Interviewer: The target is an XRE family transcriptional regulator from Mycobacteriaceae: MGVNAPNDGPARLDHFVAERLAVLHMSRVELARRGGPNRSTLHKSSNGSRTMSVATLVRLDEALGWAHGSSKAILAGGVPATPPPQDTHVRTVLQAVEGLVEQCHSILADARQLLNELLASRDPAEHAR

The starting design is a 74-residue minibinder: SGRNPALMTPPERRLDRRVRRRLRALIRRTQRPIAQDQRLDAAIAGMPEVAEARRTRQLLIRINKRTLRELQAA

Backbone model:
């Protein structure tokens, strides 16, 4: 048998939450910071020791970028829904590219300075070249 | 200042060690955009709005790889 999501219940929710966190590159600490349940609440829910409230499930959906009702649907055997892609996604990607450009410019400037320092320490008399 | 540690003064040895630590750190820093580019490329495949930005990014990554080679040769 291949690895499949559990049929329903908190184990199914935990599977989808873990998968979504991986897609988003988000930690469980960051999930809690966004208003989602903390790691202890997620763990206790997954083993049946705690039931998450409707309010907590709404905050979980919001923190993961799921349509409202997605976590409840998952508990019942369904799948999460995400909003359609938007200009916000394109802007996020372009911002990441801009950040990469800034990193490369900073690295180039620092490399030039460091290589100049190395050359100066090896032969100070040759600066005038 | 010389390249032979036996010929360096204590202040010169301390400066050389600082520069080499900075060099190693800069090498690691230079590798980061290369890894980020691989992740971004996979995440944005098929988005026409990003194709020009992707080409610009690819140029900068080539420059960064050249810089990495220069730092490693120093």

Where is the site?

Designer: It is a helical stretch of the target, from H89 to R122, where hydrophobic residues such as V93, V97, L100, I107 and L114 run alongside polar Q103 and S106 and acidic D110 and E117. All structures and binding effects here are computed, not measured.

Interviewer: Does R29E, in the binder's first helix, enhance binding?

Designer: No, it is predicted to reduce binding. Neither the start nor this mutant can be placed reliably on the target, so contacts offer no explanation. Reversing a positive charge may be unfavorable near the site's acidic residues.

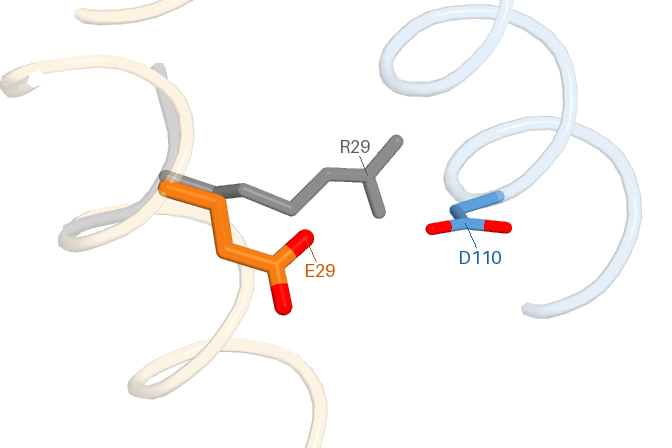
R29E is shown with target D110, the old side chain in gray, the new in orange and target residues in blue. In every panel, a dashed line is a polar contact in that particular model; only those that persist from model to model count as bonds in the text.

Interviewer: Compared with the start, does R29N improve binding?

Designer: No, predicted binding declines, and the pose is still uncertain. Since neutral asparagine also loses ground, I infer that arginine's charge or reach is useful here.

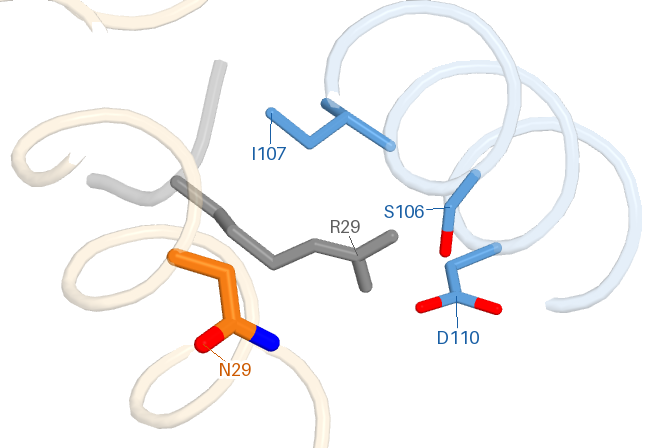
R29N is shown with target S106, I107 and D110.

Interviewer: Should I prioritize Q36I, further along that helix?

Designer: There is no particular reason to, as computed binding is about the same. A polar amide becomes a branched hydrocarbon, but with no dependable pose I cannot say what either touches.

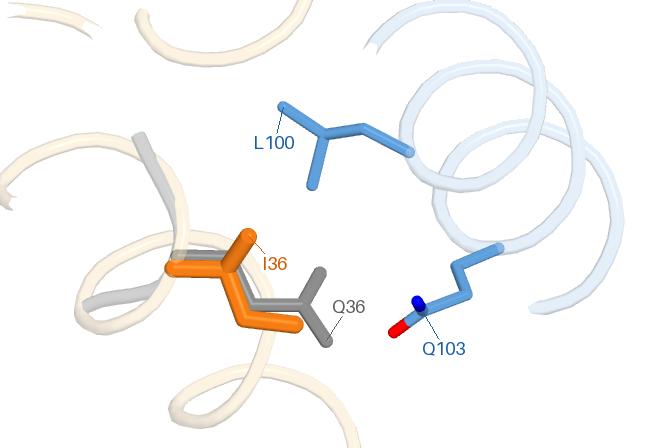
Q36I is shown with target L100 and Q103.

Interviewer: Could V50Y, in the loop between the binder's helices, boost affinity?

Designer: No, it is expected to reduce binding. Tyrosine may be too bulky to replace valine, though no reliable contacts support that guess. The start remains the working design.

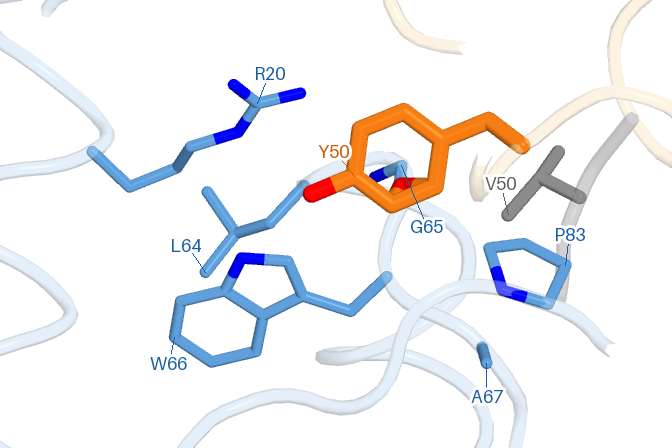
V50Y is shown with target R20, L64, G65, W66, A67 and P83.

Interviewer: Does P33A, in the first helix, enhance binding?

Designer: Yes, it enhances predicted binding. The binder now has a well-defined pose, with its A33 resting against target Q103. Proline lacks the backbone NH needed for a helical hydrogen bond, whereas alanine favors helices, so a more regular helix probably fits the target better. P33A is carried forward in the working design.

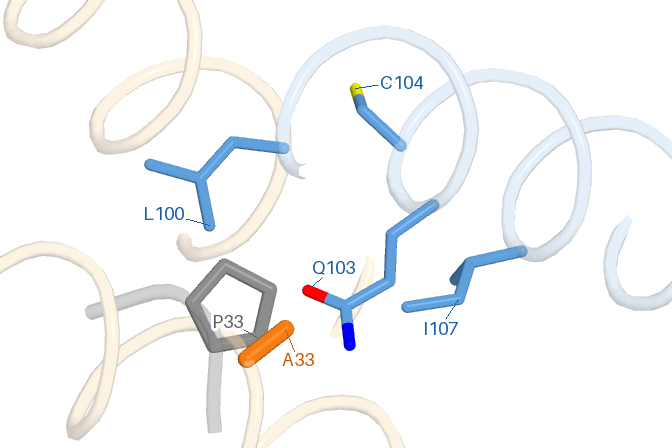
P33A is shown with target L100, Q103, C104 and I107.

Interviewer: Against that working design, does L40V improve binding?

Designer: No, modelled binding is on a par. This first-helix side chain trades contact with target A96 for target L100. Binder Q36 also meets target L100, while binder T56 leaves target V97. A smaller aliphatic residue seems tolerated, but leucine stays.

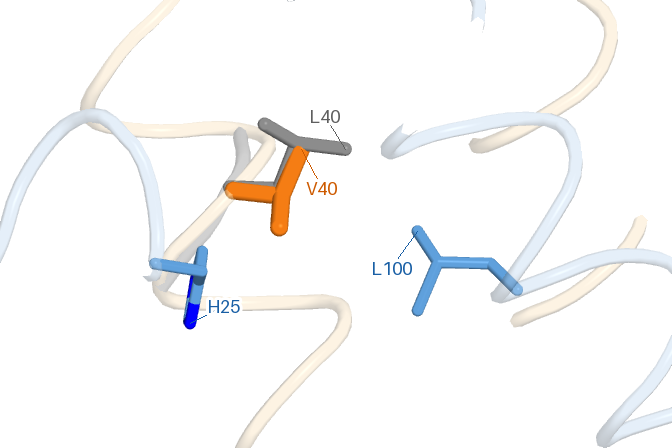
L40V is shown with target H25 and L100.

Interviewer: Should I prioritize M47R, in the connecting loop?

Designer: Not especially, since predicted binding is essentially unchanged. Methionine lies against target H89, which arginine only grazes. New contacts, from binder Q36 to target L100 and binder E49 to target V90, may offset that loss.

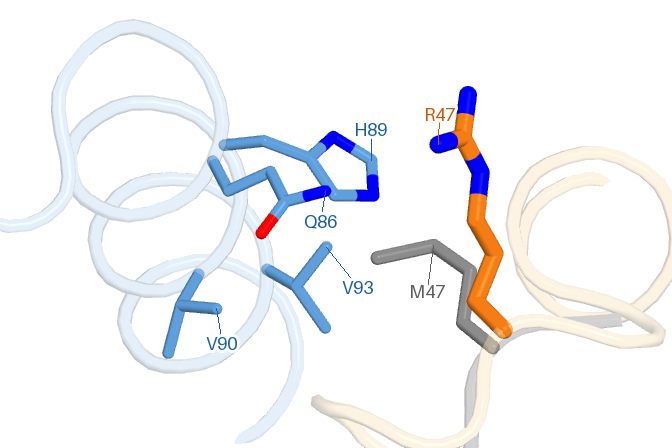
M47R is shown with target Q86, H89, V90 and V93.

Interviewer: Could L71F, in the second helix, boost affinity?

Designer: No, it is predicted to reduce binding. Leucine sits against target A111 and L115, and with phenylalanine the binder's placement becomes uncertain. Both are hydrophobic, so the ring's size or shape is the likely problem.

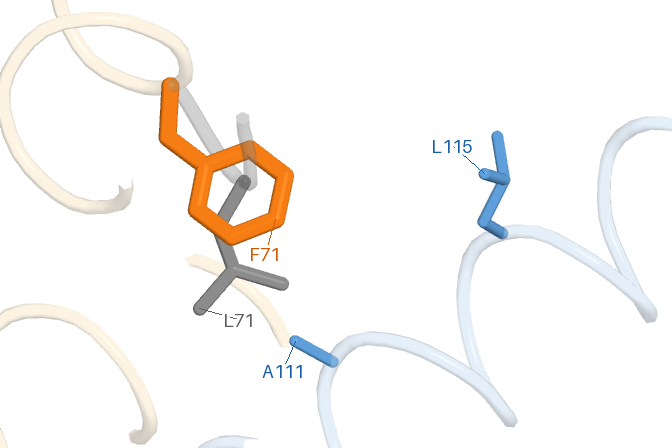
L71F is shown with target A111 and L115.

Interviewer: Does L26F, in the first helix, enhance binding?

Designer: No, it greatly reduces computed binding. Leucine nestles among target I107, D110 and A111, while the mutant has no trustworthy pose. The space beside that small alanine may accept a branched side chain more readily than a rigid ring.

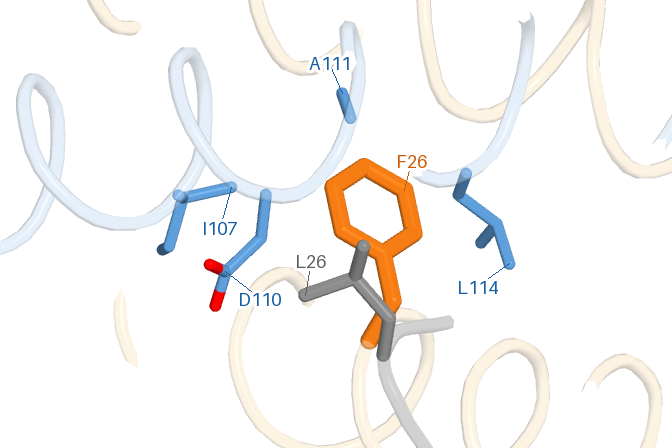
L26F is shown with target I107, D110, A111 and L114.

Interviewer: Compared with the working design, does L40Y improve binding?

Designer: No, predicted binding declines sharply. Leucine contacts target A96, but tyrosine leaves the complex without a clear arrangement. Given that valine is tolerated, this position seems to suit a modest aliphatic group better than a large ring with a hydroxyl.

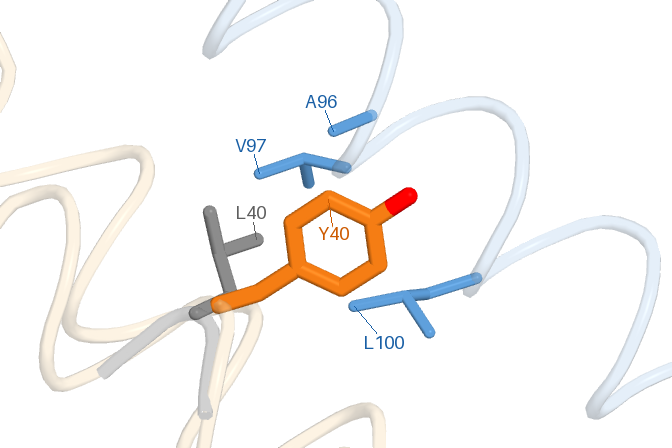
L40Y is overlaid on the earlier design's pose, with target A96, V97 and L100.

Interviewer: Should I prioritize V19L, earlier in the first helix?

Designer: Yes, predicted binding rises. Valine reaches only target L118, whereas leucine meets target L114, E117 and L118. Its extra carbon probably covers more hydrophobic surface, and leucine is also the better helix former. The working design is now P33A+V19L.

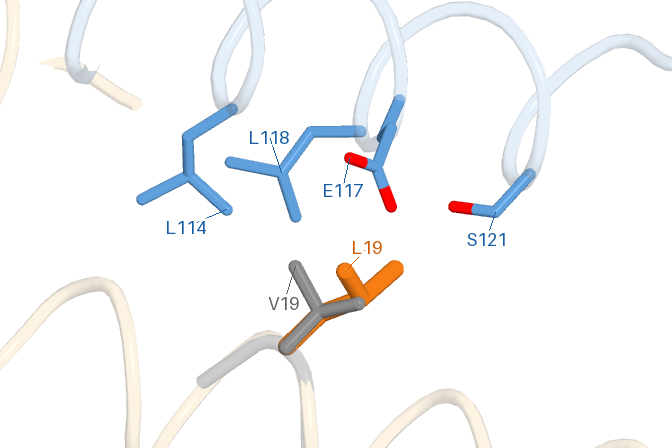
V19L is shown with target L114, E117, L118 and S121.

Interviewer: Could S1N, at the binder's N terminus, boost affinity?

Designer: No, binding is expected to stay level. Serine only brushes target R122, and asparagine makes no lasting contact, so this end probably contributes little.

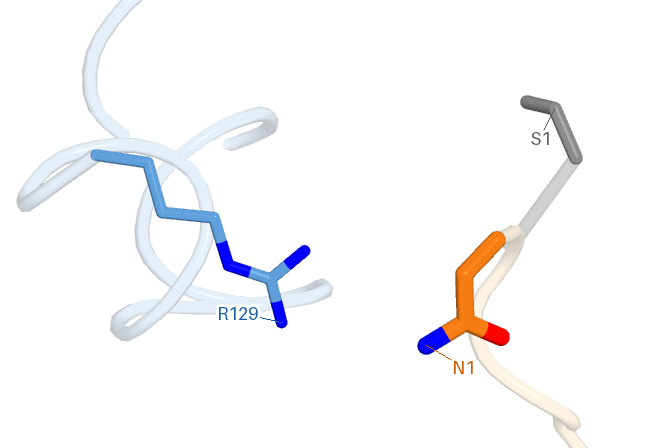
S1N is shown with target R129.

Interviewer: Does L71F enhance binding now that V19L is present?

Designer: No, it strongly reduces predicted binding. The ring keeps leucine's contacts with target A111 and L115 and adds L114. Elsewhere, binder A33 loses target Q103 and binder T56 loses target V97. In the loop, binder V50 moves from target V93 to L94, and binder M47 and E49 meet target V90. I infer that accommodating the ring disturbs the fit along the whole interface, so an added local contact need not help.

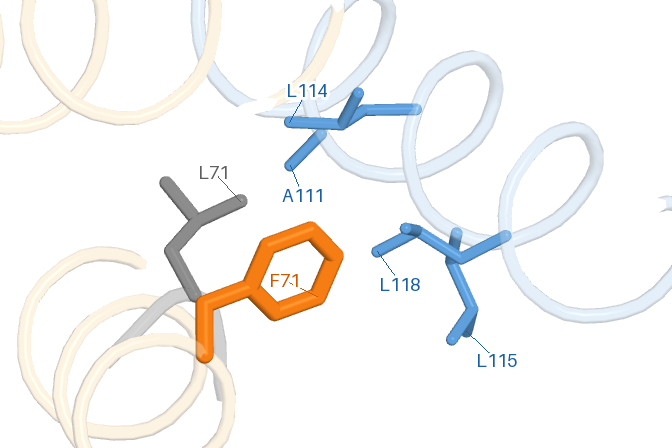
L71F is shown with target A111, L114, L115 and L118.

Interviewer: Relative to the working design, does T56I in the second helix improve binding?

Designer: No, computed binding is comparable. Threonine and isoleucine both branch at the beta carbon, and both touch target V97. The more hydrophobic side chain finds no new partner, and threonine stays.

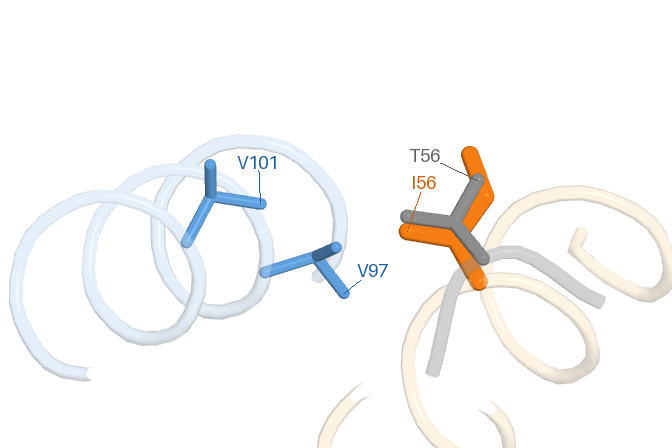
T56I is shown with target V97 and V101.

Interviewer: Should I prioritize D37H, in the first helix?

Designer: No, deprioritize it, as predicted binding falls. Both side chains lie against target L100, while binder E49 gains target V90 and binder T56 loses target V97. The added bulk or lost charge may matter, but these contacts do not clearly explain the decline.

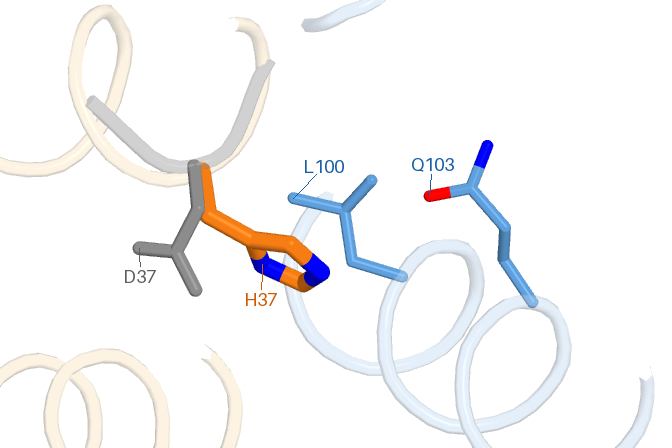
D37H is shown with target L100 and Q103.

Interviewer: Could E49I, in the connecting loop, boost affinity?

Designer: No, it is expected to reduce binding substantially. Glutamate only skims target V90, yet the isoleucine mutant cannot be placed with confidence. So faint a contact does not account for the loss. Perhaps the loop needs a solvent-friendly residue here to hold its shape.

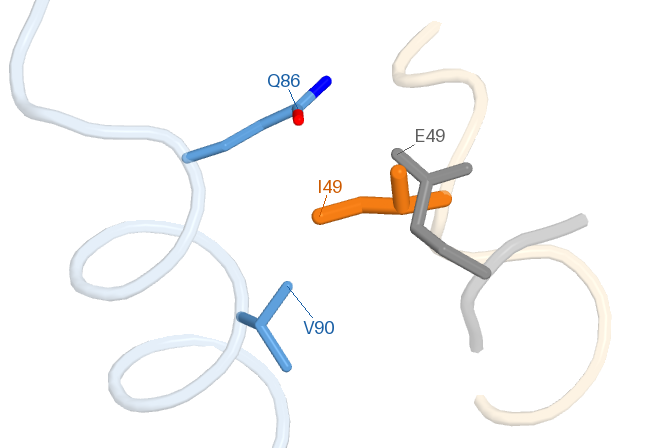
E49I is shown with target Q86 and V90.

Interviewer: Does L26W enhance binding?

Designer: No, modelled binding is far weaker. Tryptophan retains leucine's contacts with target D110 and A111, and also leans on target I107 and hydrogen bonds to its backbone. Binder M47, V50 and N64 pick up target V93, L94 and L108, respectively. However, binder R29 loses its hydrogen bond to target S106, and binder A33 and T56 part from target Q103 and V97. As with phenylalanine, the ring probably takes too much room between the helices.

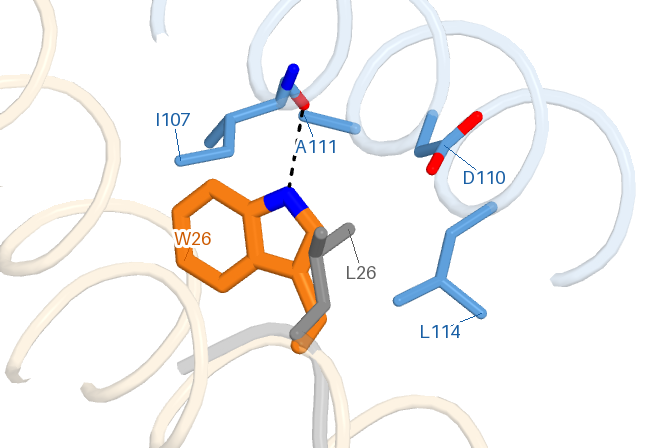
L26W is shown with target I107, D110, A111 and L114.

Interviewer: Compared with the working design, does L26N improve binding?

Designer: No, predicted binding declines steeply. Leucine's fit against target D110 and A111 gives way to an uncertain pose. Asparagine is close to leucine in size but polar, so together with the aromatic mutants it suggests that this position needs both moderate size and hydrophobicity.

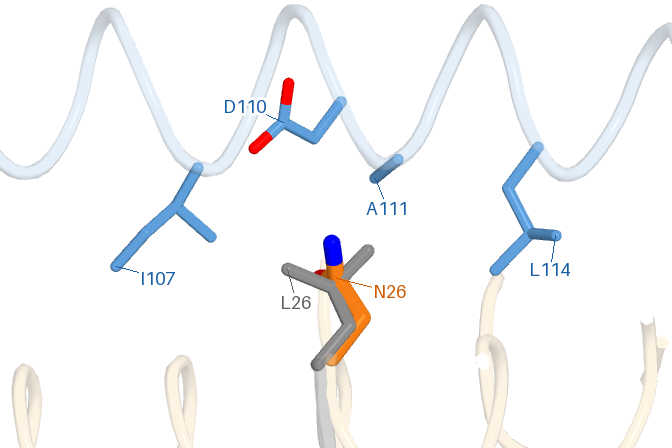
L26N is shown with target I107, D110, A111 and L114.

Interviewer: Should I prioritize R57V, in the second helix?

Designer: Yes, computed binding rises. Arginine makes only glancing contact with target L100, whereas valine settles against target V97. A compact nonpolar side chain plausibly suits this hydrophobic patch better than a long, charged one. R57V joins the working design.

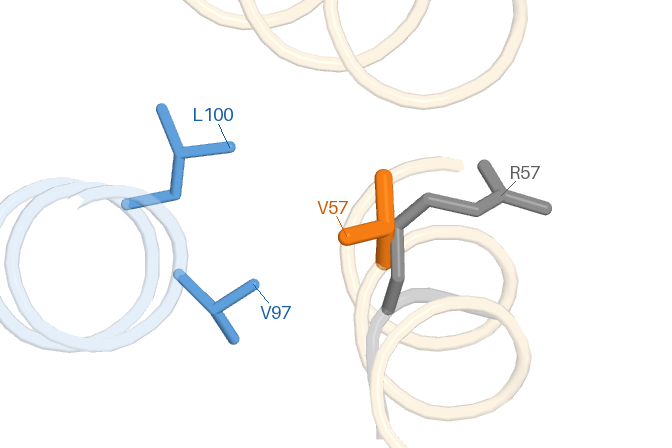
R57V is shown with target V97 and L100.

Interviewer: Which design ranks highest overall?

Designer: P33A+V19L+R57V, which has a confidently modelled interface and is predicted to bind far better than the start: SGRNPALMTPPERRLDRRLRRRLRALIRRTQRAIAQDQRLDAAIAGMPEVAEARRTVQLLIRINKRTLRELQAA

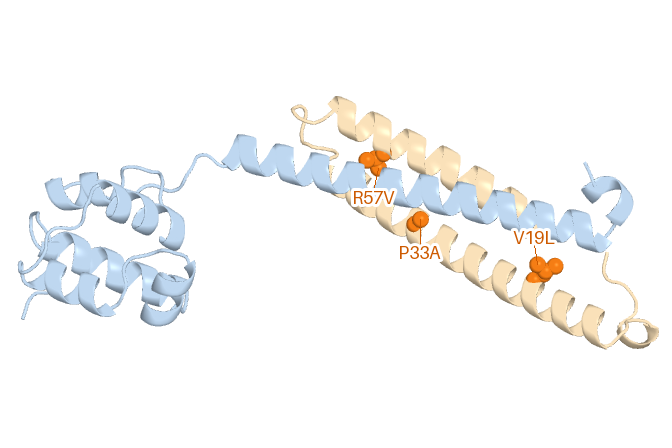
The whole complex is shown with the target in pale blue, the binder in pale orange and the side chains of P33A+V19L+R57V as orange spheres.

Interviewer: What does this target want from a binder?

Designer: The predictions favor two helices presenting a long aliphatic face. On the first, binder L19 meets target E117 and L118, binder L23 meets target L114, binder L26 meets target D110 and A111, and binder L40 meets target A96, V97 and L100. On the second, binder T56 and V57 share target V97, binder L60 and I63 cover target L100, V101, C104 and L108, and binder L71 reaches target A111 and L115. Binder I44, M47 and V50 cover the end around target H89, V90 and V93.

Polar contacts line that face. Binder R29 hydrogen bonds to target S106 and forms a salt bridge with target D110, which may explain why replacing it is costly. Binder R22 pairs with target E117, although it, like binder L23, I44, L60 and I63, is never varied.

On the binder, the predictions favor helix-forming alanine over proline at 33, leucine at 19, 26 and 71, leucine or valine at 40, valine over arginine at 57, and arginine at 29. They disfavor the aromatic replacements at 26, 40, 50 and 71, asparagine at 26, histidine at 37 and isoleucine at 49. Overall, they reward medium-sized hydrophobic side chains that fit without disturbing the rest of the interface.